# A nanobody on the helices and loop of an XRE family regulator

The surface this nanobody covers is made of several helical segments and a connecting loop, with basic side chains lying among hydrophobic ones. It belongs to an XRE family transcriptional regulator from Actinomycetes.

Target sequence: MHREESWLATTVKRLLADKYGGRIPGVRRISADIAEANGGDTISHGHVHNILTGEAENLTDRTRVLLARFFGKQPAFFHPPEHGTPNADSVHALAARLATFDQAQLDAIRTALDIASGQRRPDED

Starting nanobody: QVQLQESGGGLVQPGGSLRLSCAASGTDVEGYTFGWYRQAPGKERELVASIDDEGDTEYAESVEGRFTISRDNVKNTLYLQMNSLKPEDTAMYYCRDDIFGSWGQGTQVTVSS

Folding the sequences together gives this model.
Amino acid sequence: MHREESWLATTVKRLLADKYGGRIPGVRRISADIAEANGGDTISHGHVHNILTGEAENLTDRTRVLLARFFGKQPAFFHPPEHGTPNADSVHALAARLATFDQAQLDAIRTALDIASGQRRPDED
Amino acid sequence: QVQLQESGGGLVQPGGSLRLSCAASGTDVEGYTFGWYRQAPGKERELVASIDDEGDTEYAESVEGRFTISRDNVKNTLYLQMNSLKPEDTAMYYCRDDIFGSWGQGTQVTVSS
């Protein structure tokens, strides 16, 4: 594949692999299983295909709810991180873990964050 | 996780026929777009034939009327029936799906007198 795979396509493929235990069914079966999880409401198998190819990246609120129920997630899970803006659930979970750390741990984490954010480059010697 | 294995290649005289097979594991062949590709020495890989999840097929102009793509959903296998073979069809042949996209080792088809 010549271009970078979209966040949504990558995420949905990973969730499908986890849900089906390594044998991922075709898009018609997936559409039917979404319907079963959502009381008969679903997205078409063509729409499932377009999500997996990366051609469908802007989901409606309805589609997010259907996928969330199918995968056992909240609908906000299927909003990709905006450029430069982290997912709110990820930030909250990280903040809760940071609150349990002592100052030495926080200092080490701050240094790692500075490196990861490009504010301080690792020593290349 | 998704694996595709090609077989059925060989040496054949011009005008002959071969049937290539692509056994799939980890997914269903009826559920996605699958294609046969080929790569001759010194050339780029090119799409030869494809079949989508609705059964609609497409062919490269150079093989239309001579090759037929099909699948057997019970055996989870994709086929390429190759008739009226020409020396220009000599290449390594690969199958691939449009989603999971791994390349296998391929199967060699050589058309020579």

All structures and binding effects here are computed, and would need experiments to confirm them. Residues are numbered sequentially along each chain, not by an antibody scheme.

## CDR1 and the edge of CDR2

The first step combines T27E and E54H. The binder's Thr27, in CDR1, hydrogen-bonds to the backbone of target Ile24, while its Glu54, in CDR2, grazes target Arg28 and His45. The prediction places the pair below the starting design. No reliable pose emerges, so neither change can be singled out.

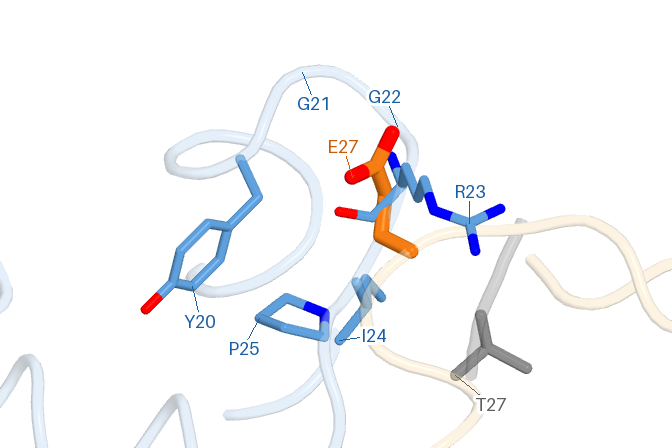
T27E laid onto the earlier pose near target Arg23, Ile24 and Pro25, with the old side chain gray, the new one orange and target residues blue. In every panel, a dashed line is a polar contact in that particular model; a bond that most other predictions lack is treated as absent in the text.

Next, T33V alters a CDR1 threonine that just brushes target His49. The predicted effect on binding is unfavorable. The complex becomes uncertain; valine is similar in size, so the missing hydroxyl may matter, though so faint a contact explains little.

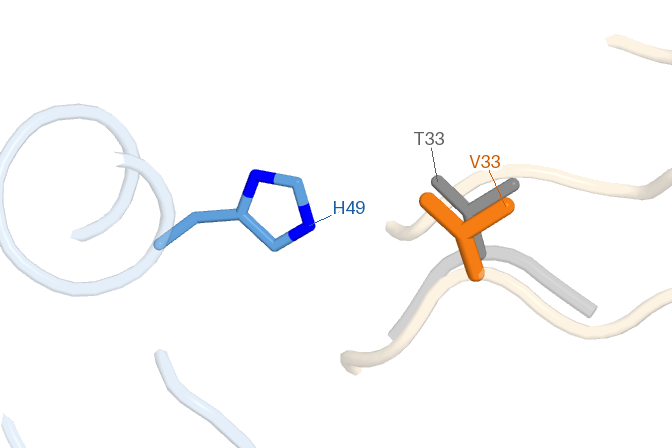
T33V beside target His49.

E54P changes Glu54 alone, at its light contact with target Arg28 and His45. This variant is predicted to perform worse than the starting design. Its placement is unresolved, but losing a negative charge near arginine, or stiffening the loop, could be responsible.

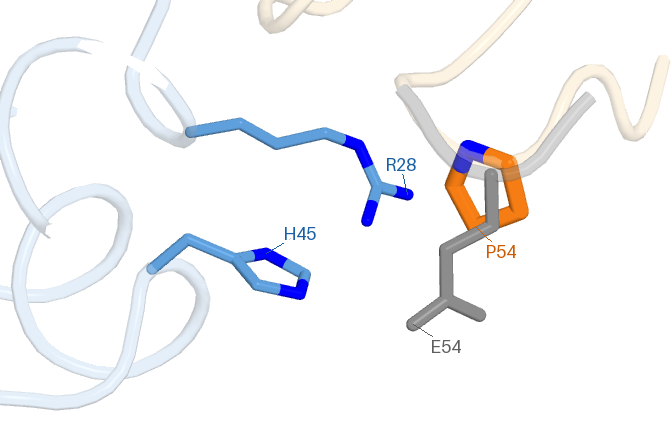
E54P with target Arg28 and His45.

Y32T shrinks a CDR1 tyrosine that hydrogen-bonds to the backbone of target Pro25 and lies against target Pro25, Gly26 and Val27. The change is modelled as affinity-reducing. There is no dependable pose, and threonine is probably too short to do the ring's job.

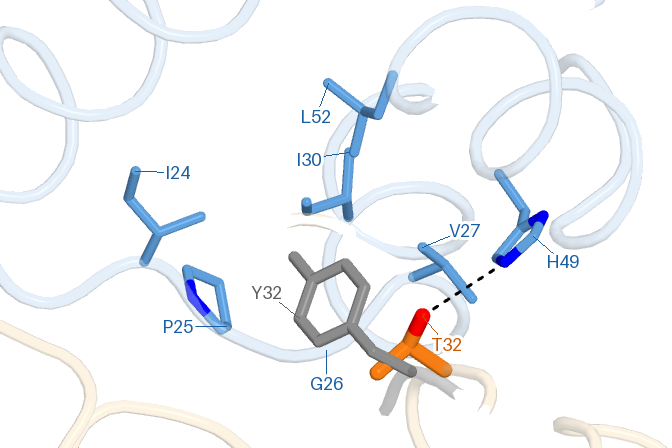
Y32T with target Pro25, Gly26, Val27 and nearby residues.

## CDR3 and CDR1 around target Ile24

R96L and F100W arrive together in CDR3. Binder Arg96 has no lasting target contact, while Phe100 rests on target Lys13 and Ile24. The prediction flags a possible affinity gain, and both changes are carried forward. Trp100 keeps those contacts and also reaches target Leu16, suggesting that the larger ring covers more hydrophobic surface. Leu96 stays off the target, but an indirect contribution cannot be excluded.

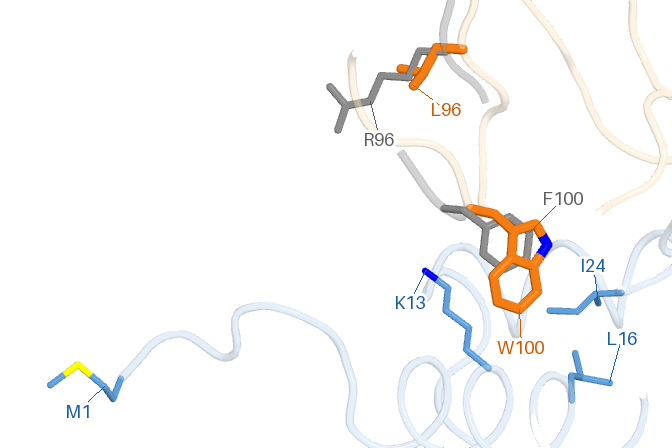
F100W and R96L, with target Lys13, Leu16 and Ile24.

The following step pairs T27N with G31N. Binder Thr27 bonds to the backbone of target Ile24, and binder Gly31 shares a backbone hydrogen bond with target Val27. The variant is expected to be less able to bind than the best design so far. The model cannot place it with confidence, and either asparagine might disturb the close approach of the two chains.

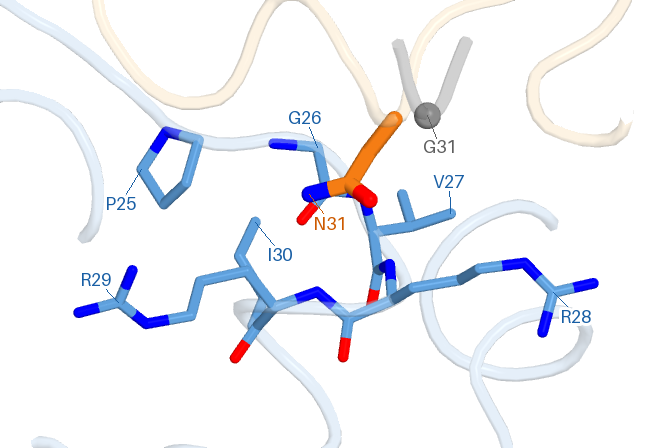
G31N laid onto the earlier pose near target Gly26, Val27 and Arg28.

D28R reverses the charge of binder Asp28, which forms a salt bridge with target Arg23. The calculation puts it far below the best design so far. No trustworthy pose remains, as might be expected when an attraction gives way to two facing positive charges.

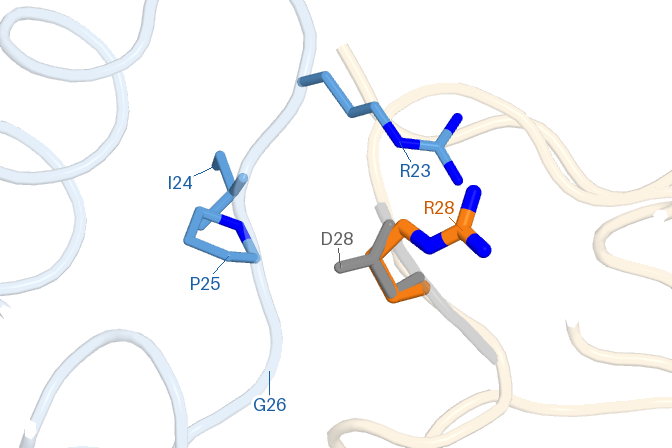
D28R laid onto the earlier pose near target Arg23, Ile24 and Pro25.

G26H adds a side chain to binder Gly26, whose backbone hydrogen-bonds to that of target Ile24. The computed verdict is favorable, and the change is kept. His26 preserves the bond, and binder Asp28 now leans on target Pro25. The histidine gains no contact of its own, so it may help by settling the shape of CDR1.

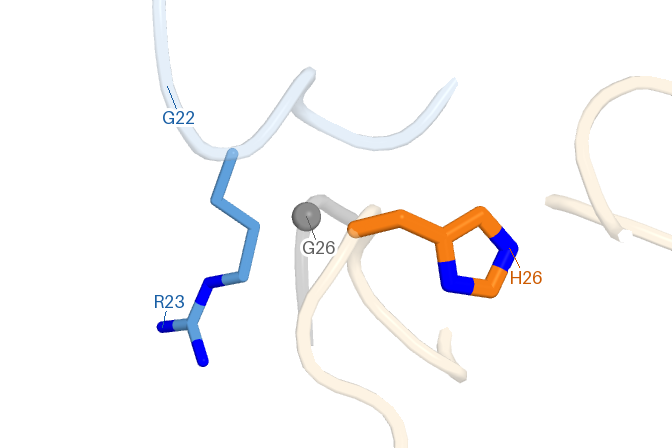
G26H beside target Gly22 and Arg23.

G31L enlarges binder Gly31, which now only skims target Gly26 and Val27. It is predicted to perform far worse than the best design so far. The binding arrangement is uncertain; there may be no room for a side chain, or the loop may need glycine's flexibility.

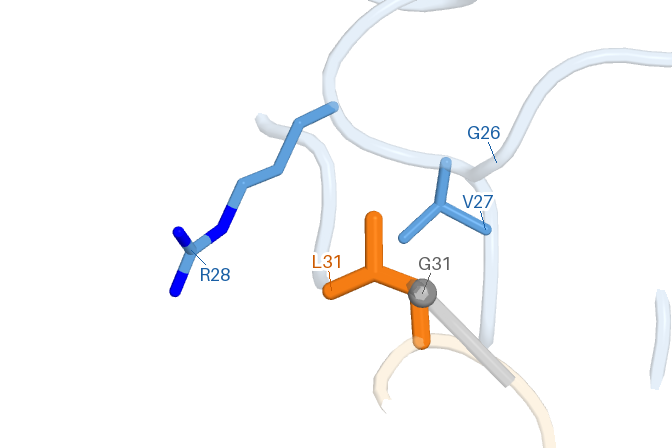
G31L with target Gly26, Val27 and Arg28.

D28E and Y32P then alter two CDR1 contacts. Besides its salt bridge, Asp28 touches target Pro25 and bonds to the backbone of target Gly26, while Tyr32 still covers target Pro25 to Val27. Together the changes are predicted to reduce affinity.

Glu28 keeps the Pro25 and Gly26 contacts and adds a backbone bond to target Ile24, but meets target Arg23 without a salt bridge. Pro32 gives up the tyrosine's contacts and merely grazes target His49. In CDR3, Ile99 also loses its packing on target Lys13 and Thr53, so the disturbance seems to spread across the interface.

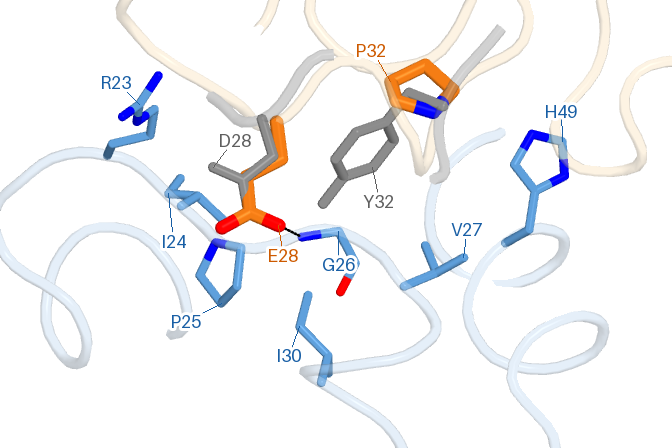
D28E and Y32P with target Arg23 to Val27, Ile30 and His49.

## The helical face and the neighboring loop

I99L reshapes a CDR3 isoleucine that nestles against target Lys13, His49, Leu52 and Thr53, with its backbone hydrogen-bonded to Lys13. The calculation flags a large possible loss of affinity. No convincing pose is found. Leucine is the same size but branches farther from the backbone, so this site appears sensitive to shape.

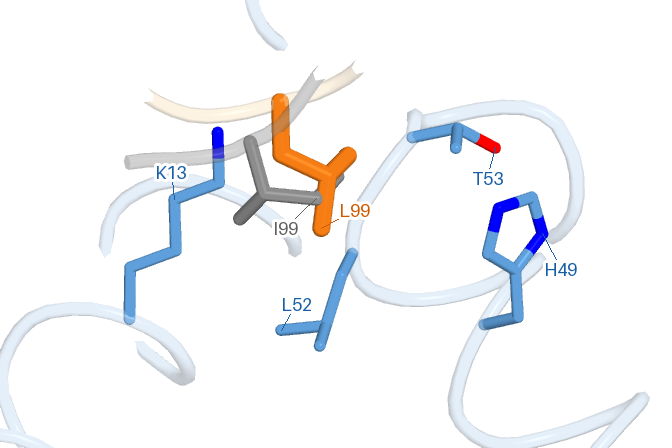
I99L among target Lys13, His49, Leu52 and Thr53.

T27E returns with E54Q, again altering Thr27 at the backbone of target Ile24 and Glu54 at the fringe of target Arg28 and His45. This variant is expected to be much less able to bind than the best design so far. Its pose is unsettled. As with histidine and proline, glutamine removes the charge at binder position 54, although T27E could account for the loss.

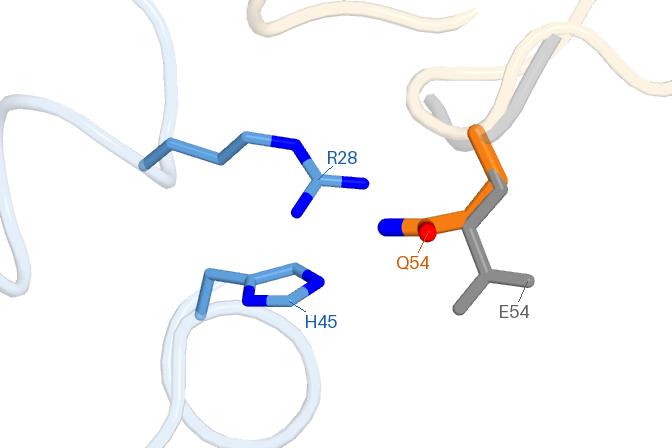
E54Q laid onto the earlier pose beside target Arg28 and His45.

D53G strips the side chain from a CDR2 aspartate in faint contact with target Val27, Arg28 and His45. The prediction ranks it below the best design so far. Gly53 retains only a glancing contact with Arg28, and may leave a gap or loosen the loop.

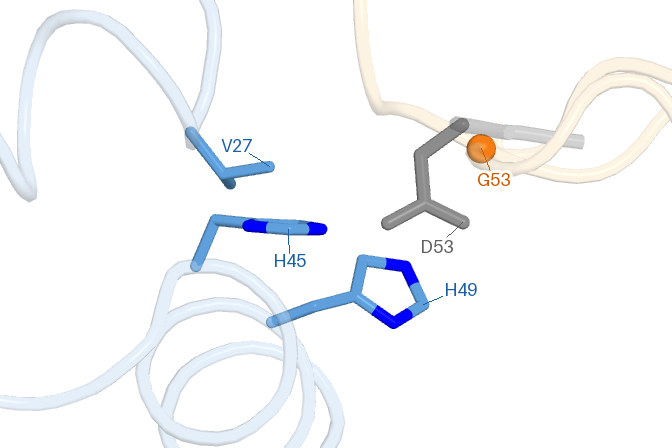
D53G with target Val27, His45 and His49.

T27F and G31S revisit the binder's Thr27, bonded to the backbone of target Ile24, and its Gly31, skimming target Gly26 and Val27. The predicted effect is strongly unfavorable. Phe27 loses the hydrogen bond and only brushes target Arg23 and Ile24, while Ser31 hardly meets target Gly26. Binder Asp28 also lets go of target Pro25 and Gly26, suggesting that CDR1 sits less snugly.

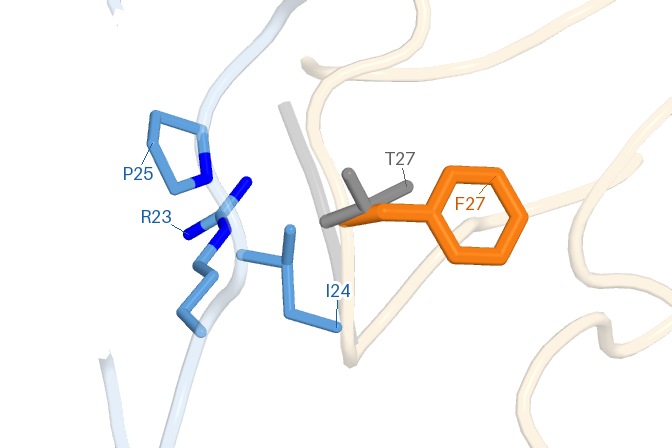
T27F beside target Arg23, Ile24 and Pro25.

## CDR2 between target Val27 and His49

D53L comes with G101S. Binder Asp53 lightly touches target Val27, Arg28 and His45, while Gly101 in CDR3 has no persistent target contact. The variant is predicted to outperform the best design so far, and both changes are retained.

Leu53 presses against target Val27 and His49, and its backbone hydrogen-bonds to target Arg28. Binder Thr27 also gains a backbone bond to target Arg23. Leucine plausibly fills space that aspartate and glycine leave open. Ser101 stays clear of the target, though its share of the gain is unknown.

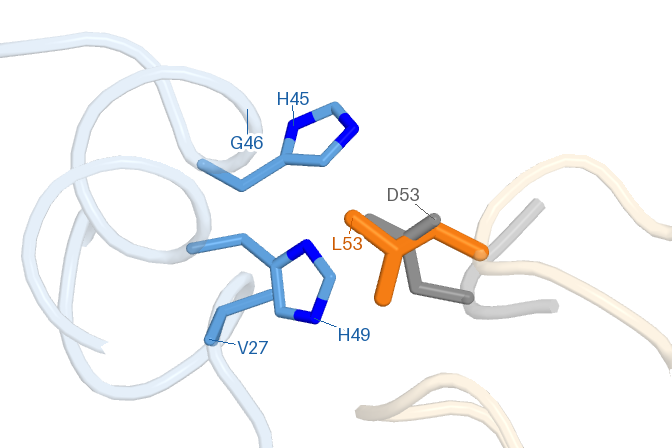
D53L with target Val27, His45, Gly46 and His49.

L53W enlarges that leucine, which lies on target Val27 and His49, and D97L replaces a CDR3 aspartate with no stable target contact. The pair is modelled as sharply affinity-reducing. The model offers no credible pose. Tryptophan may overfill the site, or Asp97 may be needed to shape CDR3.

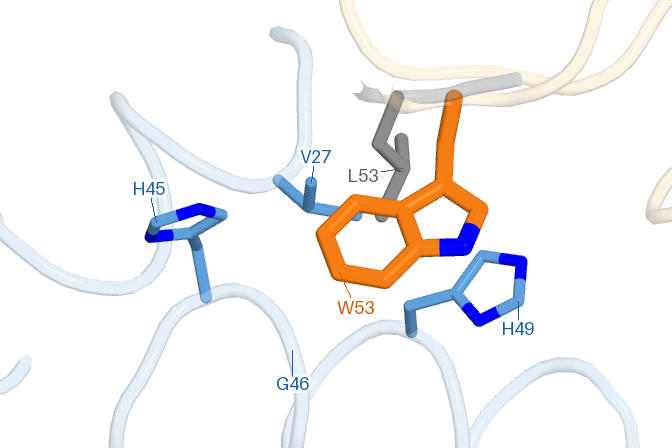
L53W with target Val27, His45, Gly46 and His49.

## What the target's surface asks for

The best design overall carries G26H, D53L, R96L, F100W and G101S. It is predicted to bind far better than the start, with a confidently modelled interface.

Final nanobody: QVQLQESGGGLVQPGGSLRLSCAASHTDVEGYTFGWYRQAPGKERELVASIDLEGDTEYAESVEGRFTISRDNVKNTLYLQMNSLKPEDTAMYYCLDDIWSSWGQGTQVTVSS

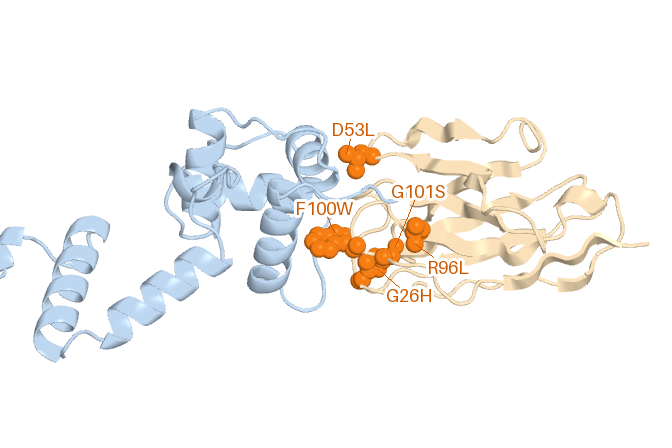
The final complex, with the target pale blue, the binder pale orange and side chains that differ from the start as orange spheres.

Along the target's loop, the predictions favor a CDR1 that hydrogen-bonds to exposed backbone through His26, Thr27, Asp28 and Tyr32. They favor a short acid at binder position 28 for target Arg23, an aromatic ring at 32 and glycine at 31. Thr27 looks worth keeping, although it is never changed alone.

On the helices, they favor hydrophobic side chains of fitting size and shape: Leu53 against target Val27 and His49, Ile99 among target Lys13, His49, Leu52 and Thr53, and Trp100 over target Lys13, Leu16 and Ile24. Binder acids complete the final interface. Glu54 forms a salt bridge with target Arg28 and a hydrogen bond with His45, and Asp98 bonds to target His49.

The predictions argue against a positive charge at binder position 28, bulk at 31, a small residue at 32, loss of the acid at 54 and probably a large ring at 53. Even conservative swaps such as T33V and I99L are predicted to weaken binding.